# Designing a minibinder against a Halanaerobium DUF501 protein

The chosen site on this DUF501 domain-containing protein from Halanaerobium mixes aromatic and aliphatic side chains with acids, bases and asparagine-rich loops. A binder must cover the nonpolar surface while giving the polar groups partners to replace the water it displaces. All structures and binding effects described here come from computation rather than experiment.

Target sequence: MLLSEKKIVELQLKRNINNFSKSAVFCPFDFPTVVIVNPYKNNIPAPTIYWLSCPYLNYKVDRLEAESNLLAVLQELLDKDHEFKNRMEKAHKKYAKMRRELLSQEDLNKAKSLSENLYQTLLYSGVGGIKDKEGIKCLHTHLAHFLIDKSNPVGEIAFEKIEWPENCSICQERIDKFASSSN

Starting 71-residue binder: QDPLIDEIVDRQSSVEDARRARAARTLAEAEDFANDLRAAAAASGENYELFVDDDGYLYLKDGDEDYPFFQ

Each variant is made from, and compared with, the best design so far, called the current lead. Target residues are labelled as such; all others belong to the binder.

## 1. R11→P

Swapping R11→P strengthens predicted binding. In the loop between the binder's helices, arginine lies against target Y59 and R63, bringing like charges together. Proline only grazes target Y59, so the gain plausibly reflects relieved repulsion or a stiffer loop. This variant becomes the current lead.

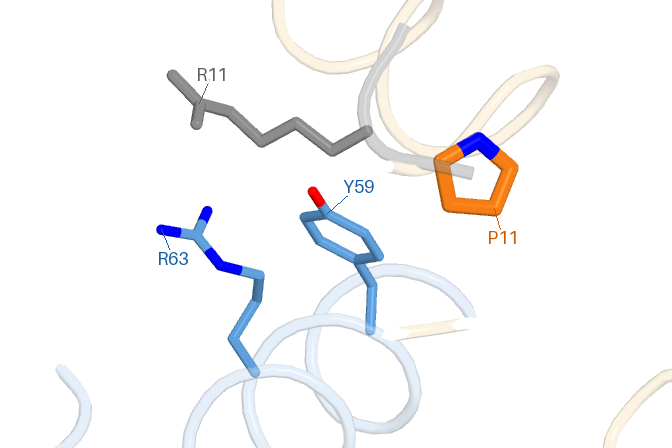
R11→P near target Y59 and R63, with the old side chain gray, the new one orange and target residues blue. The close-ups each come from a single predicted structure, whose polar contacts are dashed; the text goes by what most predictions agree on, which may be fewer bonds.

## 2. Y57→F, L60→V, D66→L, F70→Y

With Y57→F, L60→V, D66→L and F70→Y in the strands, predicted binding is stronger. F57 gives up tyrosine's hydrogen bonds but stays against target W51 and H140, while V60 still meets target I44. L66 loses a salt bridge to target R15 yet keeps touching it and retains the backbone bonds to target N16 and N18. Y70 exchanges target P47 for K137. Nonpolar contact may suffice in place of the lost polar bonds, though no swap is isolated. All four carry forward.

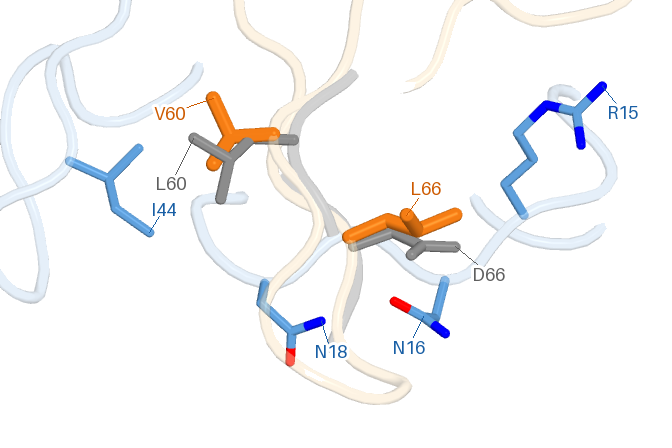
D66→L and L60→V with target R15, N16, N18 and I44.

## 3. S14→T, E46→R, Y70→P

Predicted binding is much weaker after S14→T, E46→R and Y70→P. Positions 14 and 46 have little or no target contact either way. P70, in the last strand, meets target P47 instead of G129 and K137. Lacking both an aromatic ring and a backbone NH, proline is the likeliest cause. The current lead stands.

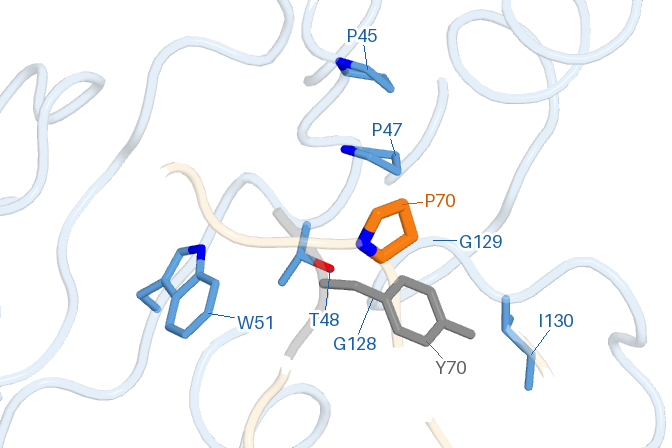
Y70→P amid target P45, P47, T48, W51 and G128 to I130.

## 4. R22→E, Y48→I, F69→R

Combining R22→E, Y48→I and F69→R makes predicted binding far weaker, and the complex cannot be modelled reliably. In the current lead, R22 on the second helix pairs with target D62 and E65, which glutamate should repel. Y48 hydrogen-bonds to the backbone of target N42, as an isoleucine side chain cannot. F69 covers target P45 and P47, a poor setting for a charge. Any of these could be responsible, and none is kept.

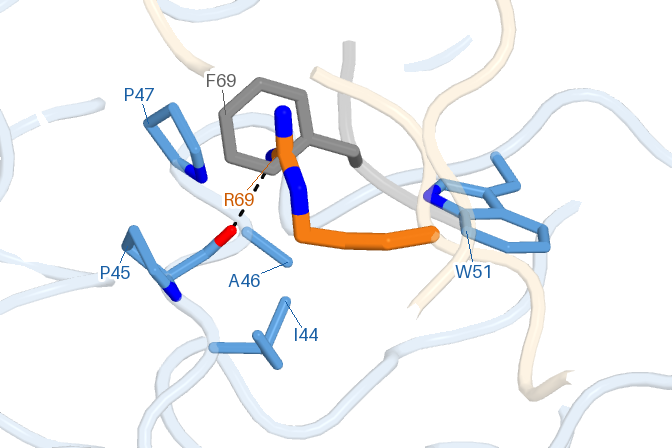
F69→R with target I44, P45, A46, P47 and W51.

## 5. S14→F, D36→T, Y67→I

The swaps S14→F, D36→T and Y67→I sharply weaken predicted binding. F14 reaches target R63 and E67, and T36 preserves a hydrogen bond to target N117. I67 keeps only target I44, losing tyrosine's contacts with target N18 and N19 and its hydrogen bond to target N42. That loss may matter most, although salt bridges from R22 to target E65 and D32 to target K131 also disappear. The variant is dropped.

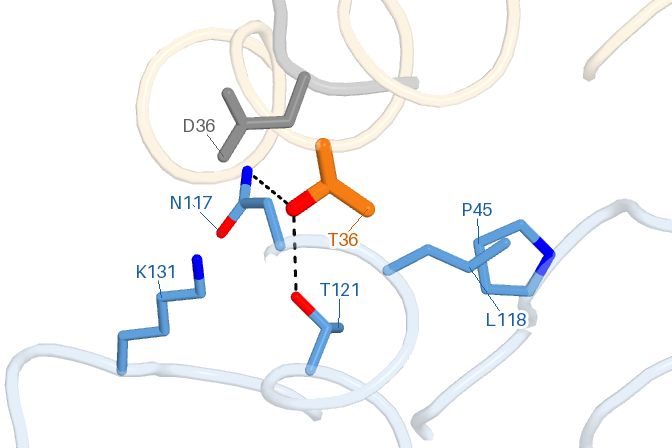
D36→T near target P45, N117, L118, T121 and K131, with the old binder laid onto the new pose.

## 6. L37→E

L37→E alone leaves predicted binding much weaker, with no dependable model of the complex. Leucine on the second helix rests against target P45. A carboxylate there would probably shed water without finding a partner, and might also disturb the binder's fold. Leucine stays.

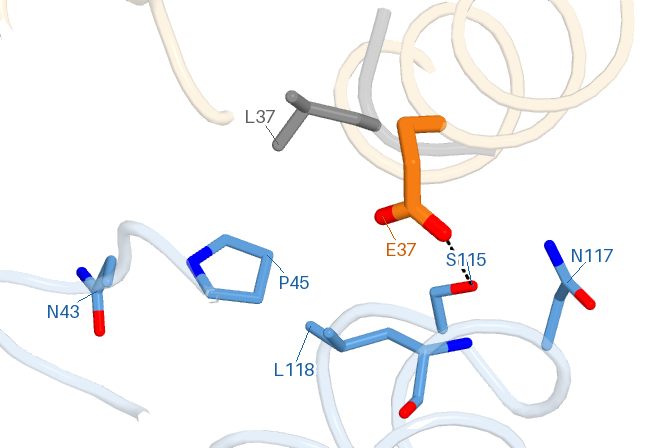
L37→E with target N43, P45, S115, N117 and L118.

## 7. D2→N, E46→R, D53→E

Predicted binding is essentially unchanged by D2→N, E46→R and D53→E. N2 removes an acid near target E173, R46 bonds to the backbone of target N42, and E53 preserves the salt bridge to target R15. Meanwhile Y48 loses its bond to target N42, so gains and losses may cancel. The current lead is retained.

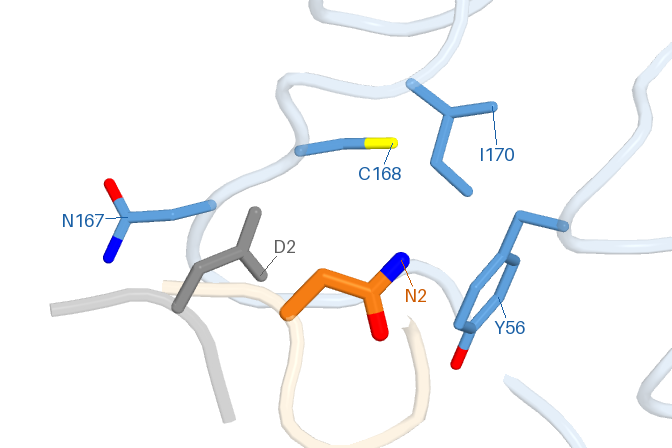
D2→N near target Y56, N167, C168 and I170, with the old binder laid onto the new pose.

## 8. E29→L, D32→E, P68→A

Together, E29→L, D32→E and P68→A give stronger predicted binding. On the second helix, L29 loses a marginal contact with target K137, and E32 maintains the salt bridge to target K131. A68 no longer reaches target V37 but keeps target I17 and W51 and the backbone bond to target N19. Alanine may suit the strand better than proline, though the contacts do not clearly explain the gain. This variant takes over as the current lead.

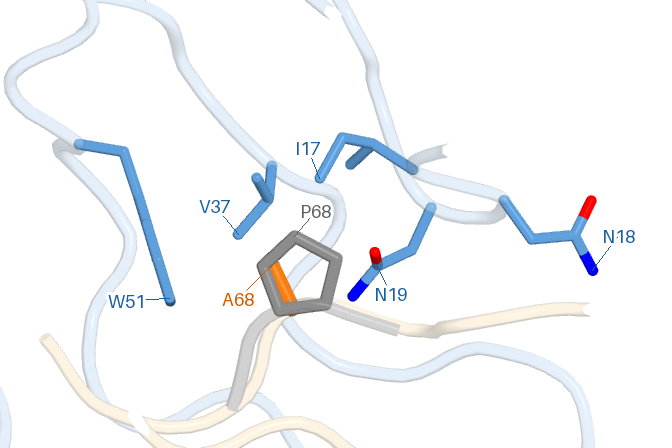
P68→A with target I17, N18, N19, V37 and W51.

## 9. D62→V

D62→V makes no appreciable difference to predicted binding. The binder's aspartate, in the second strand, has no persistent target contact, and valine merely brushes target I44. The position appears peripheral, and the swap is not adopted.

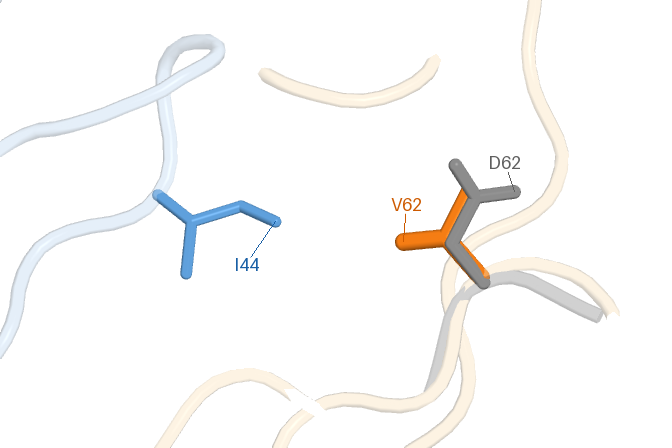
Binder D62→V beside target I44.

## 10. I8→L, V15→P, Y59→F, F69→L

With I8→L, V15→P, Y59→F and F69→L, predicted binding stays about level, although the pose shifts. L8 leaves target Y59 and I170, P15 loosens from target D62 and R63, and F59 loses target I17. L69 trades target P45 and P47 for A46 while keeping its backbone bond to target T48. New contacts, including a salt bridge from R25 to target E65, may compensate. Nothing carries forward.

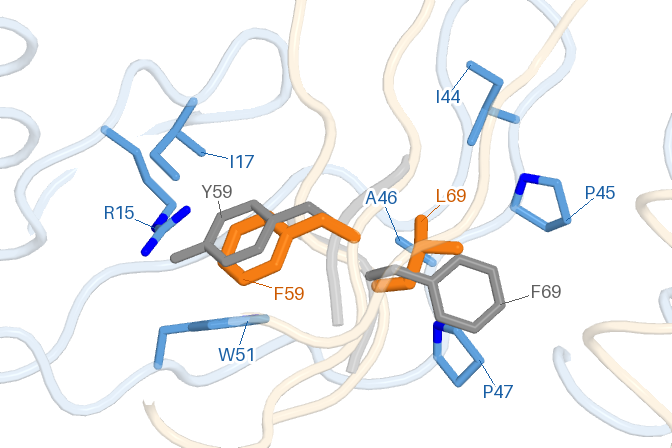
F69→L and binder Y59→F with target R15, I17, I44 to P47 and W51.

## 11. E7→D, A18→L, A68→L, Q71→N

Predicted binding weakens with E7→D, A18→L, A68→L and Q71→N. D7 still meets target Y59, L18 adds target D62 and E65, and L68 adds target V37. The shorter N71, at the C-terminus, loses its contact and hydrogen bond with target L52. That loss, or a leucine shielding acids from water, could outweigh the added contacts. The current lead holds.

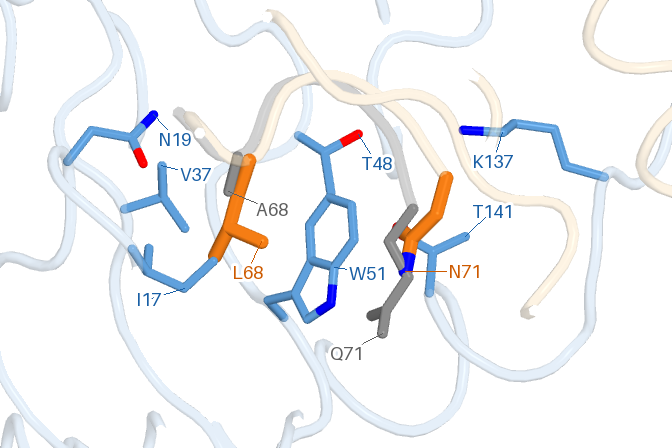
Q71→N and A68→L with target I17, N19, V37, T48, W51, K137 and T141.

## 12. P3→F, I5→D, A18→R

The combination P3→F, I5→D and A18→R yields weaker predicted binding. F3 gains contacts with target Y56, Y59, P165 and I170, and R18 pairs with target E65. D5 bridges to target R174, but puts an acid beside target I170 and E173, where isoleucine sat. This mismatch, along with L4 and E7 leaving the target's tyrosines, may cost more than is gained. The swaps are discarded.

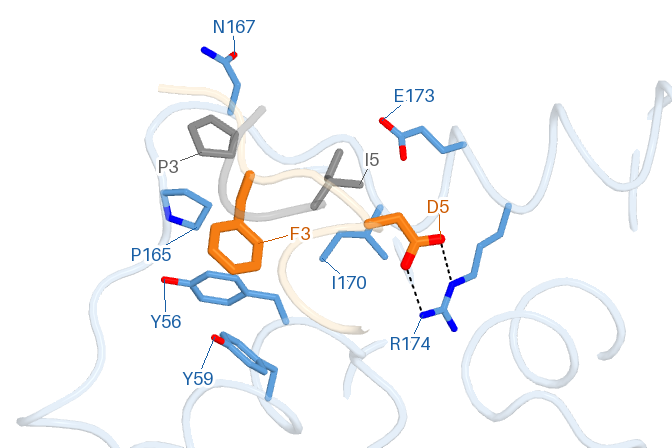
P3→F and I5→D near target Y56, Y59, P165, I170, E173 and R174, with the old binder laid onto the new pose.

## 13. P3→F, S14→E, Y48→F

For P3→F, S14→E and Y48→F, predicted binding is weaker. Here F3 finds no lasting contact. E14 forfeits serine's hydrogen bond to target E67, while F48 stays on target I44 but lacks the hydroxyl that bonds to target N42. Both hydroxyls may therefore be useful, although I5 also loses its contacts. The current lead remains.

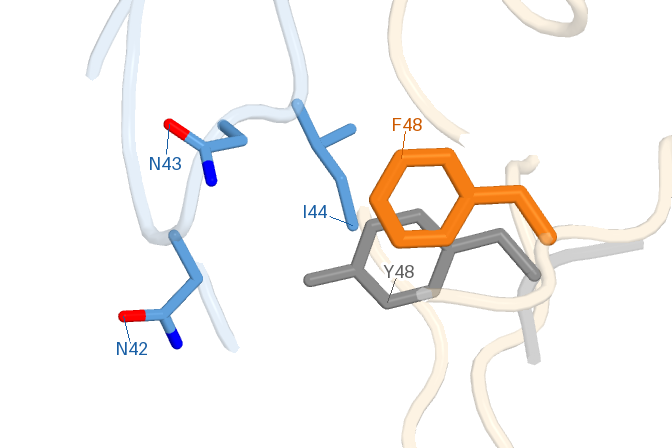
Y48→F with target N42, N43 and I44.

## 14. E7→Q

On its own, E7→Q weakens predicted binding. Glutamate on the first helix lies against target Y59, whereas glutamine makes no sustained contact, and L4, I5 and I8 lose contacts too. The charge may help position this helix, perhaps through target R63, its partner in the starting design. Glutamate is kept.

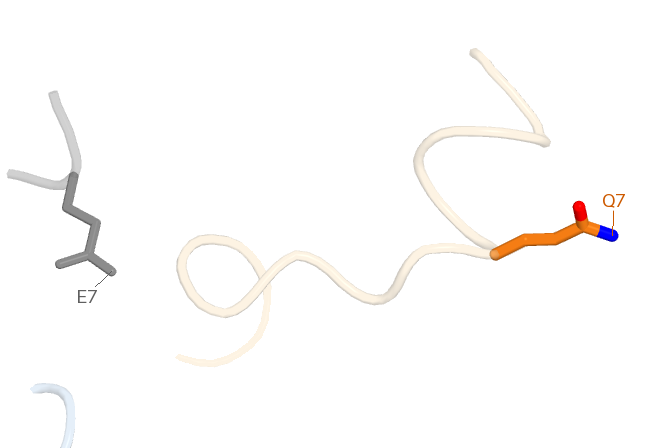
E7→Q with the old binder laid onto the new pose and no target residue near enough to draw.

## 15. F51→L, A68→K, F69→Y

Weaker predicted binding follows F51→L, A68→K and F69→Y. L51, in the first strand, loses the ring's contact with target R15, while Y69 still covers target P45 and P47. K68 extends among target L13, I17, V37 and W51, where burying a charge is probably costly. Binder Y59 also loses target I17 and W51, suggesting crowding. None is adopted.

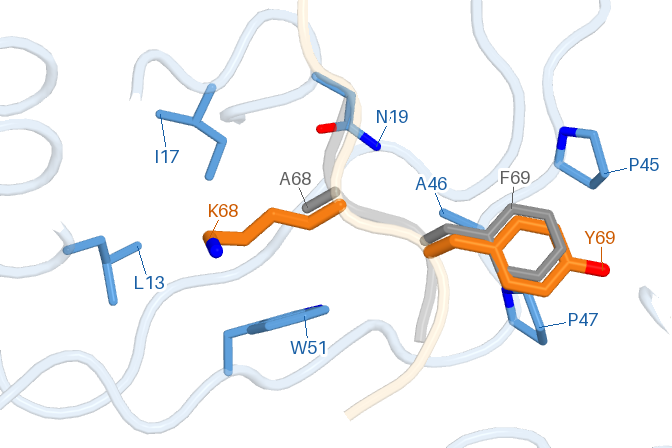
A68→K and F69→Y with target L13, I17, N19, P45 to P47 and W51.

## 16. A42→R, A43→I, S44→T, D54→R

A42→R, A43→I, S44→T and D54→R jointly make predicted binding weaker. Positions 42 and 54 have little or no contact before or after. I43 makes looser contact with target L114 than alanine does, and T44 loses serine's hydrogen bonds to target N42 and N43. Branched side chains may fit this end of the second helix poorly. The current lead is unchanged.

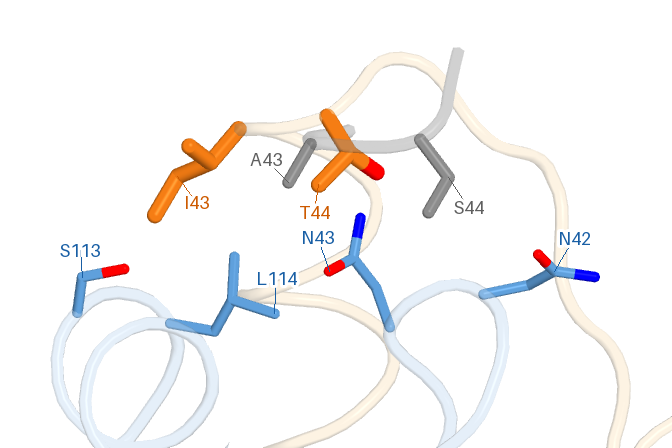
S44→T and A43→I with target N42, N43, S113 and L114.

## 17. I5→L, R19→E, Y48→W, D64→Q

With I5→L, R19→E, Y48→W and D64→Q, predicted binding comes out weaker. L5 loses target I170 and E173, and E19 replaces a salt bridge to target D62 with likely repulsion. W48 keeps target I44 but loses the bond to target N42, while Q64 preserves the backbone bond to target N16. Several losses could contribute, and the variant is set aside.

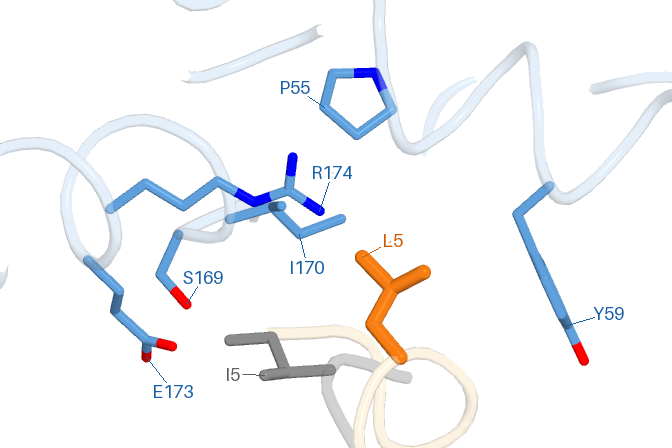
I5→L near target P55, Y59, S169, I170, E173 and R174.

## What the target wants from a binder

Variant 8 is the best overall, with a confidently modelled interface and much stronger predicted binding than the start. It carries R11→P, E29→L, D32→E, Y57→F, L60→V, D66→L, P68→A and F70→Y.

Final sequence: QDPLIDEIVDPQSSVEDARRARAARTLALAEEFANDLRAAAAASGENYELFVDDDGFLYVKDGDELYAFYQ

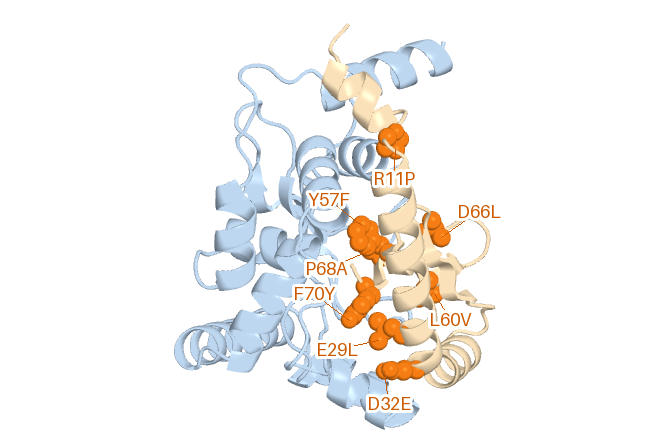
The final complex, with the target pale blue, the binder pale orange and side chains that differ from the start as orange spheres.

The predictions favor a last strand, ending at Q71, whose backbone bonds to target N16, N18, N19 and T48. Its preferred side chains appear to be tyrosine at 67, something small at 68, a nonpolar group at 69 near target P45 and P47, and an aromatic ring at 70. Aromatics at 51, 57 and 59 cover target R15 and W51, and hydroxyls at 14, 44 and 48 supply hydrogen bonds to target E67 and N42.

On the helices, the predictions favor arginines at 19 and 22 facing target D62 and E65, an acid at 32 for target K131, and nonpolar residues at 4, 5 and 8 against target Y56, Y59 and I170. Single swaps support proline over arginine at 11, glutamate over glutamine at 7, and leucine over glutamate at 37; the other preferences rest on contacts and combined swaps. The features to avoid are charges against nonpolar surface, like charges facing each other, proline in the last strand, and added bulk that costs existing hydrogen bonds.